Sequence edits in a minibinder against an LRAT domain-containing protein

The target is an LRAT domain-containing protein from Alphaproteobacteria.

Target sequence: MNKSRRFMVMLRKNFRKRRYKTLRSPDVKPVVGCILKCDLGLLLEHTGVYIGDGKIVSLNRHSQIRVESPKTFFPPGTNPDSNRIYTACFEKTDVVLAAPIVAKRAKKHINEKTPYNVLFNNCHRFTCGCVTGNFENDVVSFAMLEEILHKNIAALKPKKSLWQKLKNFVLRRKEKPLPDRYNWRPVKFD

Starting binder sequence: MRRRIEDIFSRMTDREAKRIIRLAVRIYKLYQKASKKYGENSPITMALGMALIVLLDIIWRHKKAR

A model of the two together, with the target as the first chain:
């Protein structure tokens, strides 16, 4: 049996299972400061940051950090009719990985021009910059960005208000910890 | 939920990984030539860069599995 052929079969199975899993998951609403992705095909993804009101900020192939709609977030040549936008949720929950600072960083860079380069300055590098605060990062690929989300998962947890903390104390409620794993969920925009 | 195919990448032998690394190096050299000749954002240069990204993701997932 040819190892290269077995490898290609494994890639095809991973792609089908990932797509199948994503399509069956219940939709979630995006949260300000969450990460959004769409599928470009050929194991490639496009990512950006949600800033509210149906607005997504991403670095595009024309060297612009722009505000996009859910329709314009898909680069030219993708099939938007069968494509969905996804966000990261804590595993087995409807809680979205998000932080207000991620959206604030994205907003700060709207309409900036930065030389796009598919390897050295792409959408994932910008998204990582919004998550970490370091825009001079070496993220090249979606897999590297996923690791950044994992390493920063604690910073992407919702924060409880003072009133929520007081309510839990008074009612003797024990907080359940969110898991340290996440998965991608389809997004429903209003 | 299981990332079954990513588990399969983790079982890739070191020999298989070295072959993919060598292919990535060759693709990168072609990318550099295309970038110099046609520019960083020409269609052929970007196609080579995208191919390289796929190979780098495969290598990255193998590395993280170890």
């Amino acid at each position: 049996m040819n190892k290269s052929r077995r490898f290609m079969v494994m890639l095809r199975k991973n792609f089908r299972k990932r797509r199948y899993k994503t399509l069956r998951s219940p939709d979630v609403k995006p949260v300000v400061g969450c990460i959004l992705k769409c599928d470009l095909g050929l194991l490639l993804e496009h990512t950006g940051v949600y800033i509210g009101d149906g607005k997504i900020v991403s670095l595009n192939r024309h060297s612009q950090i722009r505000v996009e709609s859910p329709k314009t977030f898909f680069p030219p040549g993708t099939n938007p009719d069968s494509n969905r936008i996804y966000t990261a949720c804590f595993e087995k929950t409807d809680v979205v990985l998000a932080a207000p600072i991620v959206a604030k960083r994205a907003k700060k860079h709207i309409n900036e021009k930065t030389p796009y380069n598919v390897l050295f300055n792409n959408c994932h590098r910008f998204t990582c910059g919004c998550v970490t605060g370091n825009f001079e990062n070496d993220v090249v690929s979606f897999a590297m960005l996923e690791e950044i989300l994992h390493k920063n998962i604690a910073a992407l947890k919702p924060k409880k208000s003072l009133w929520q903390k007081l309510k839990n104390f008074v009612l003797r409620r024990k907080e359940k910890p969110l898991p340290d794993r996440y998965n991608w969920r389809p997004v429903k925009f209003d | 939920m299981r990332r079954r195919i990513e588990d399969i990448f983790s079982r890739m032998t070191d020999r298989e990984a070295k072959r993919i690394i060598r292919l990535a190096v060759r693709i990168y050299k072609l990318y550099q030539k295309a970038s110099k000749k046609y520019g960083e954002n020409s269609p052929i240069t970007m196609a080579l860069g995208m191919a390289l990204i796929v190979l780098l993701d495969i290598i990255w997932r193998h590395k993280k599995a170890r």

All structures and binding effects described here are computed predictions, with no experimental measurement behind them.

The first variant changes binder Thr13 to Tyr, Ile53 to Val and Ala65 to Ser, and is predicted to bind more tightly than the starting design. Positions 13 and 65 make no lasting target contact. In helix 3, the smaller Val53 keeps target Leu44 and Ser141 but releases Val118 and Leu119. The binder repositions, its Arg4 gaining a salt bridge to target Asp138 and its Glu6 leaving the like-charged target Glu146. These changes may explain the gain, though no single edit can be credited. This variant becomes the reference, the design on which further edits are made.

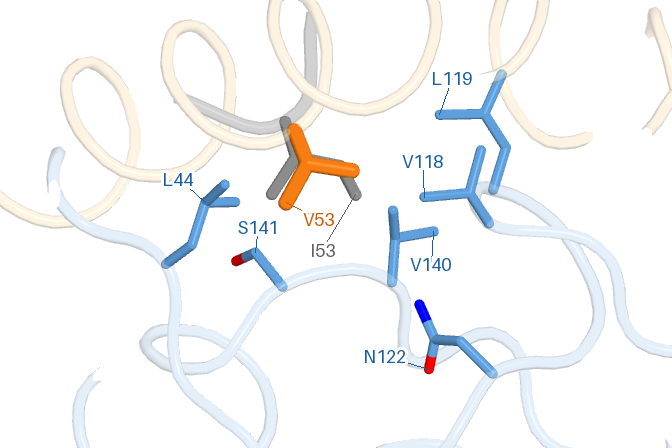
Binder Ile53 to Val near target Leu44, Val118, Leu119 and Ser141, with the old side chain gray, the new one orange and target residues blue. Only one of the repeated predictions is pictured each time, with dashes for its possible hydrogen bonds; the description keeps to bonds found in a majority of the models.

With Trp60 to Thr, the binder is predicted to bind more weakly. The helix 3 tryptophan covers target Ala143, Met144 and Glu147 and hydrogen-bonds to Glu147. Threonine loses that bond and the Met144 contact, which probably accounts for the decline. Trp60 stays.

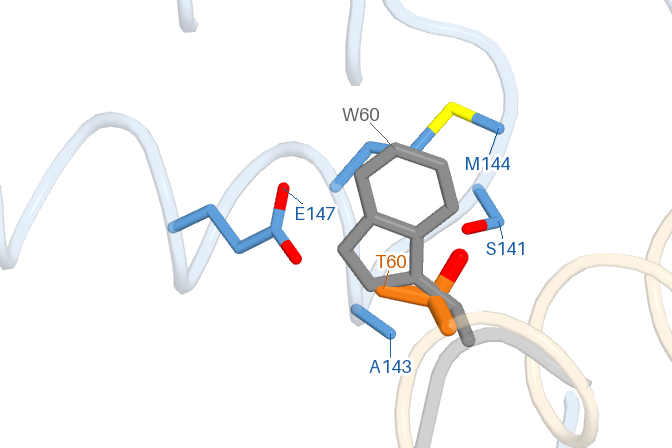
Binder Trp60 to Thr near target Ala143, Met144 and Glu147.

Combining Ile8 to Trp, Trp60 to His and Arg61 to Tyr gives a variant predicted to bind far more weakly. The binder moves, and position 8 in helix 1 leaves target Met144. His60 retains only target Ala143, while Tyr61 gives up the salt bridge to target Glu146 and merely grazes Arg18. Both nonpolar contact and charge pairing suffer, and the edits are dropped.

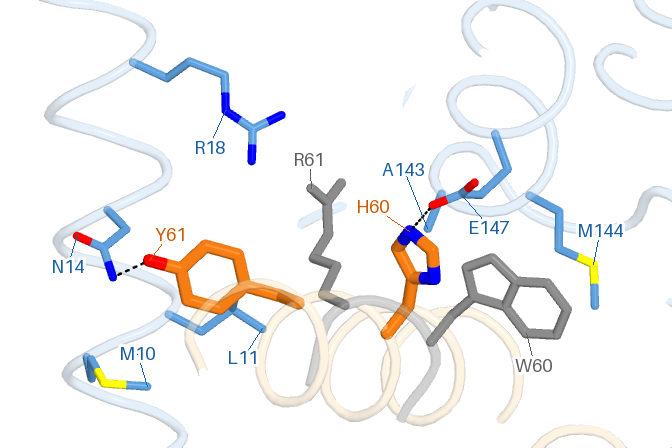
Binder Trp60 to His and Arg61 to Tyr near target Arg18, Ala143, Met144 and Glu147.

Ile8 to Glu alone is predicted to weaken binding. Contact with target Met144 disappears, as does the bridge from binder Arg4 to target Asp138. A carboxylate probably suits neither the methionine nor the nearby aspartate, and Ile8 stays.

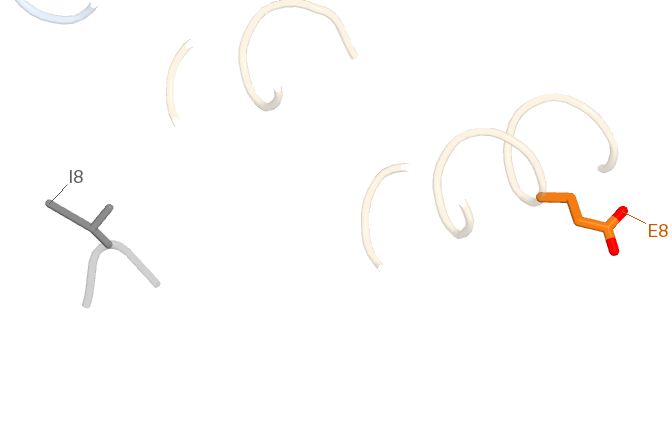
Binder Ile8 to Glu, with the old binder laid onto the new pose and no target residue close enough to draw.

A variant carrying Met1 to Pro, Arg4 to Lys and Gly49 to Ala is predicted to bind far more weakly. In the reference, binder Met1 and Arg4 rest against target Phe120, Arg4 pairs with Asp138, and Gly49 skims Val118 and Leu119. The variant cannot be placed reliably on the target, so its contacts offer no explanation. It is set aside.

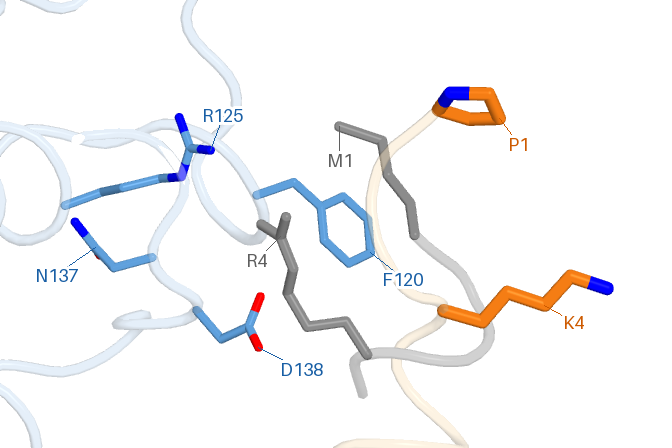
Binder Arg4 to Lys and Met1 to Pro near target Phe120, Arg125 and Asp138.

Changing Glu40 to Arg, Asp57 to Leu and Arg61 to Glu also yields a binder predicted to bind far more weakly, again without a dependable placement. In the reference, the loop residue Glu40 hydrogen-bonds to target Asn117, Asp57 to target Ser141 and the Ala143 backbone, and Arg61 pairs with target Glu146. Leucine's side chain cannot hydrogen-bond, and Glu61 would face a like charge, so several causes are plausible. The reference stands.

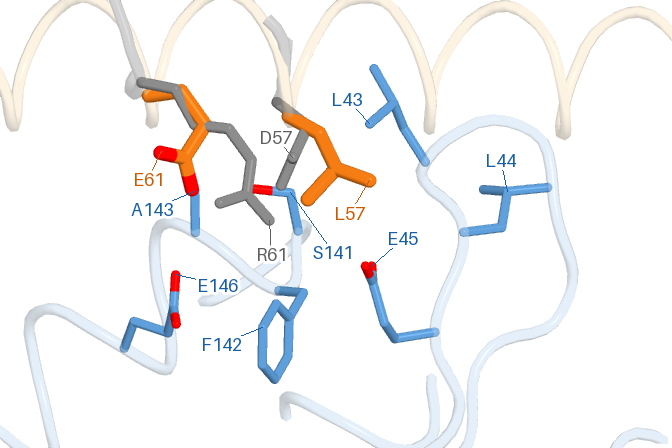
Binder Asp57 to Leu and Arg61 to Glu near target Ser141, Ala143 and Glu146, with the variant laid onto the earlier design's pose.

Glu40 to Ile, Gly49 to Ala and Lys64 to Arg together are predicted to weaken binding greatly. Ala49 meets target Val118 and Leu119, and Arg64 bridges to target Glu146. However, Ile40 cannot hydrogen-bond to target Asn117, and binder Tyr28 loses target Leu119. These losses may outweigh the new contacts, and none of the edits is kept.

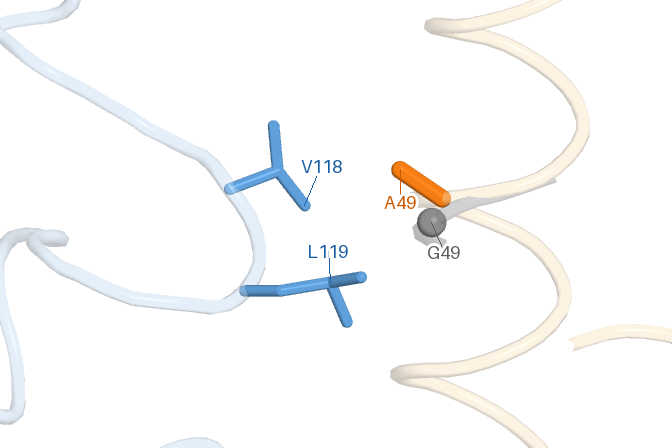
Binder Gly49 to Ala near target Val118 and Leu119.

With Tyr31 to Phe, Arg61 to Gln and Lys64 to Leu, predicted binding is again far weaker. Phe31, in helix 2, touches target Val118 and Leu119 but lacks the hydroxyl that bonded to Asn117. Neutral Gln61 forfeits the bridge to target Glu146, and Leu64, like the lysine, only brushes target Glu147. The lost polar interactions are the likely cost, and the variant is discarded.

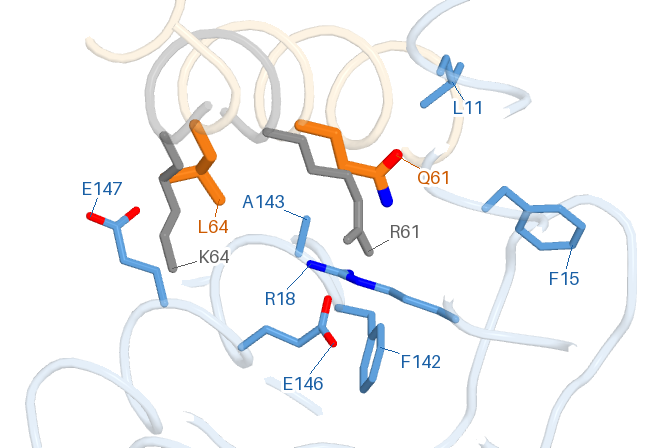
Binder Arg61 to Gln and Lys64 to Leu near target Arg18, Ala143, Glu146 and Glu147.

The single edit Leu56 to Ile produces a binder predicted to bind more tightly. This helix 3 position lies lightly against target Val140 and Met144, and isoleucine adds a faint contact with Ser141. Elsewhere, binder Arg11 gains a salt bridge to target Asp138, while binder Met46 leaves target Tyr116. The local change is small, so the benefit may be indirect. This variant becomes the reference.

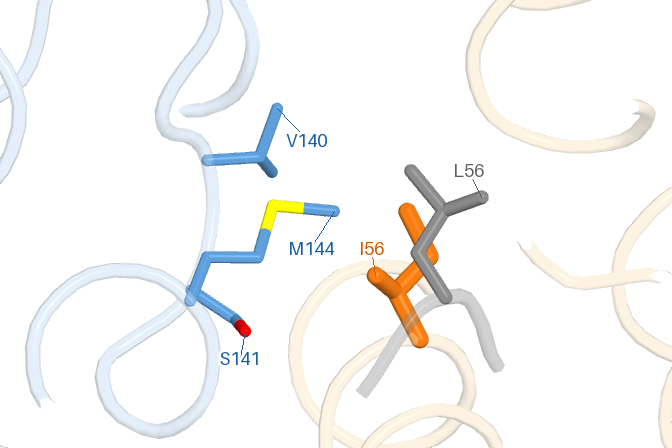
Binder Leu56 to Ile near target Val140, Ser141 and Met144.

The variant with Met50 to Ile, Leu52 to Val and Lys64 to Met is predicted to bind more tightly. Ile50 and Val52 preserve contacts with target Leu44 and Leu119, respectively, and Met64 lies along target Glu146 and Glu147. Binder Ala17 and Ile58 now reach target Phe7, and binder Val53 trades target Leu44 for Leu119. Better overall packing is a reasonable inference, and all three edits enter the reference.

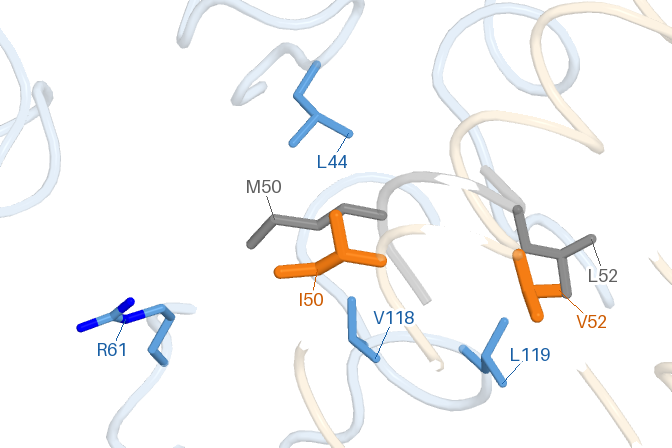
Binder Met50 to Ile and Leu52 to Val near target Leu44, Val118 and Leu119.

Asp7 to Arg, Trp60 to Thr and His62 to Phe leave predicted binding about the same. Arg7 adds a salt bridge to target Asp138. Thr60 keeps target Met144 this time but again lacks the hydrogen bond to Glu147, and Phe62 loses target Phe7 and most contact with Met10. The new bridge may offset these losses. The reference is retained.

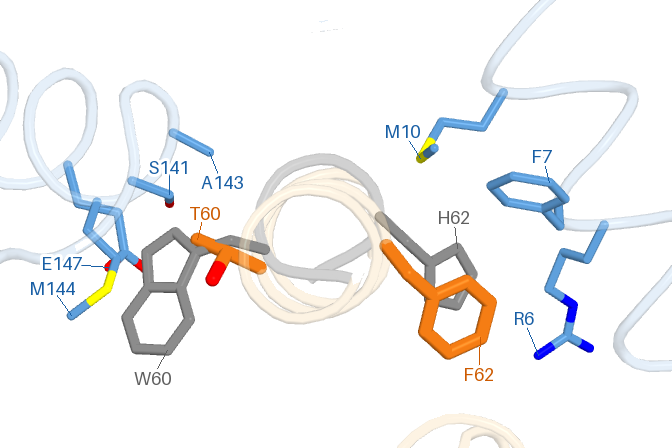
Binder Trp60 to Thr and His62 to Phe near target Phe7, Met10, Met144 and Glu147.

A variant with Gly49 to Ala, His62 to Tyr and Lys63 to Arg is predicted to bind about as tightly as the reference. Ala49 rests on target Leu119, Tyr62 preserves contact with target Phe7 and Met10, and Arg63 loses the lysine's bridge to target Glu147. Ala49 thus appears tolerable here, suggesting that its companion edits drove the earlier declines. Nothing is carried forward.

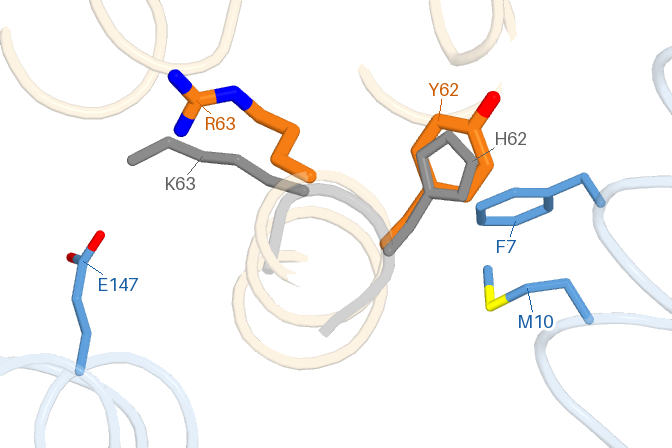
Binder His62 to Tyr and Lys63 to Arg near target Phe7, Met10 and Glu147.

For Arg11 to Lys, Val54 to Phe and Asp57 to Ile, the prediction is far weaker binding, with no trustworthy arrangement of the complex. Isoleucine cannot reproduce the aspartate's hydrogen bonds to target Ser141 and the Phe142 and Ala143 backbone. Phenylalanine may also crowd target Leu43 and Leu44, and lysine may pair differently with target Asp138. The causes cannot be separated, and the edits are dropped.

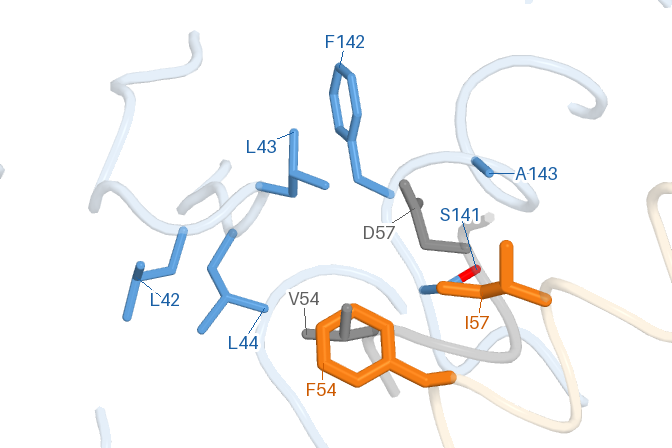
Binder Asp57 to Ile and Val54 to Phe near target Leu43, Leu44, Ser141, Phe142 and Ala143.

Val54 to Ile on its own leaves predicted binding essentially unchanged. The side chain keeps target Leu44 and exchanges Leu43 for Leu42, so this leucine-rich loop seems to accept either branched residue. Val54 stays.

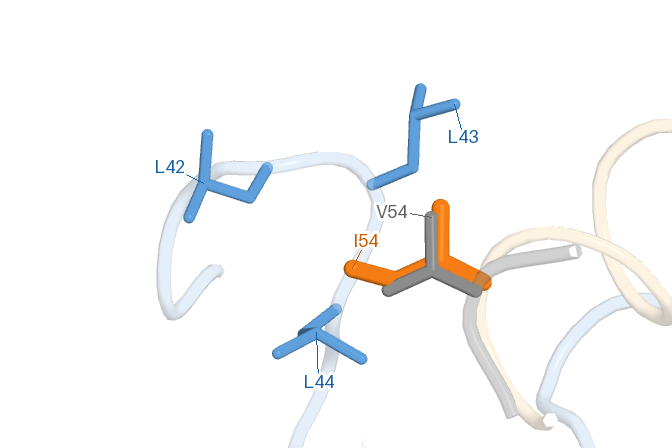
Binder Val54 to Ile near target Leu42, Leu43 and Leu44.

Introducing Arg2 to Leu, Met46 to Arg and Met64 to Asp gives a binder predicted to bind far more weakly. Positions 2 and 46 lose marginal contacts with target Phe120 and Val118, respectively. Asp64 puts a negative charge beside target Glu147, and binder Arg11 loses its bridge to target Asp138. Repulsion probably contributes, and the reference stands.

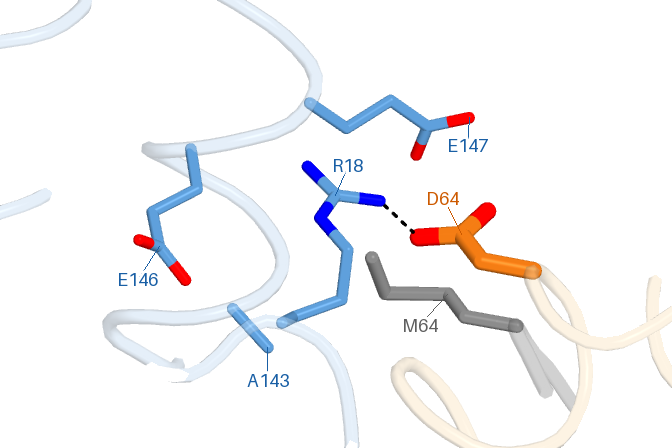
Binder Met64 to Asp near target Glu146 and Glu147.

When Arg4 to Glu is the only edit, the binder is predicted to bind more weakly. Position 4 loses its bridge to target Asp138, and the binder shifts, also separating its Arg11 from Asp138 and its Ile5 from target Phe120. A positive charge here appears to help anchor helix 1, despite the nearby target Arg125. Arg4 stays.

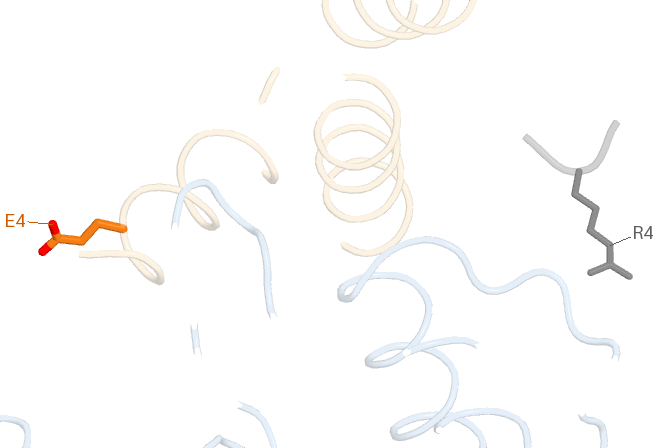
Binder Arg4 to Glu, with the old binder laid onto the new pose and no target residue close enough to draw.

Arg11 to Asp, Tyr28 to Asn and Asp57 to Glu make a variant predicted to bind far more weakly. Asp11 cannot pair with target Asp138, and the small Asn28 scarcely reaches target Leu119 and Phe120. Glu57 keeps the hydrogen bonds to the target backbone but loses the one to Ser141. Each loss could contribute, and the variant is not adopted.

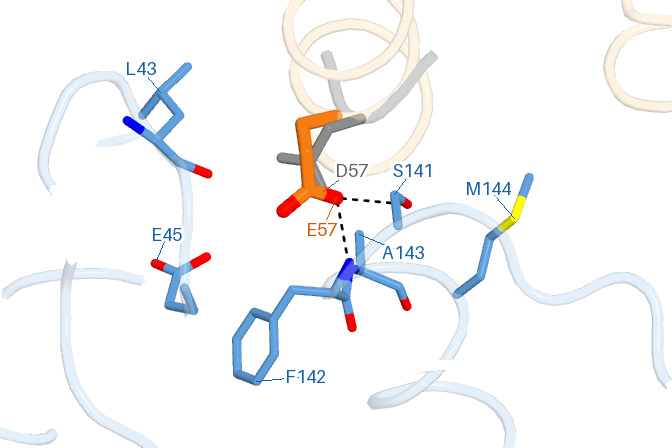
Binder Asp57 to Glu near target Glu45, Ser141, Phe142 and Ala143.

The best design overall carries Thr13 to Tyr, Met50 to Ile, Leu52 to Val, Ile53 to Val, Leu56 to Ile, Lys64 to Met and Ala65 to Ser. It is predicted to bind far more tightly than the starting design, with a confidently modelled interface.

Final binder sequence: MRRRIEDIFSRMYDREAKRIIRLAVRIYKLYQKASKKYGENSPITMALGIAVVVLIDIIWRHKMSR

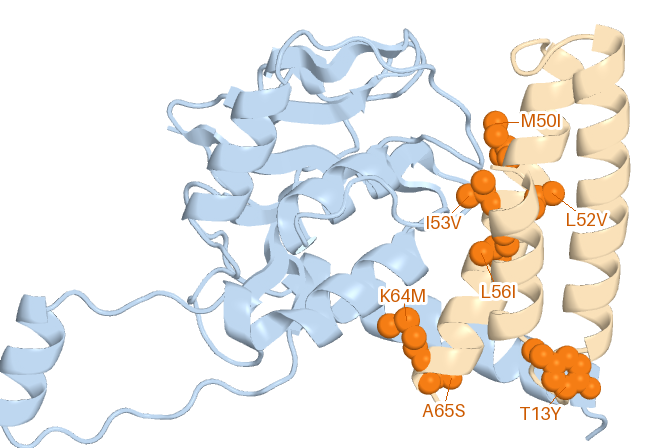
The final complex, with the target pale blue, the binder pale orange and side chains that differ from the start shown as orange spheres.

The predictions favor compact, branched nonpolar side chains along binder helix 3: Ile50, Val52, Val53, Val54, Ile56 and Ile58, set against target Phe7, Leu43, Leu44, Val118, Leu119 and Val140. Single edits support Ile at 56, Ile8 and Trp60 against target Met144, and a positive Arg4 facing target Asp138, which binder Arg11 also engages. Combined edits suggest, less directly, keeping binder Tyr28 on target Leu119 and Phe120, Tyr31 and Glu40 bonded to target Asn117, Asp57 bonded to target Ser141 and the adjoining backbone, and Arg61 paired with target Glu146. The predictions disfavor acidic residues at binder positions 4 and 8, and probably at 11, 61 and 64, all near target carboxylates. They also argue against replacing the hydrogen-bonding side chains at 31, 40 and 57 with nonpolar ones.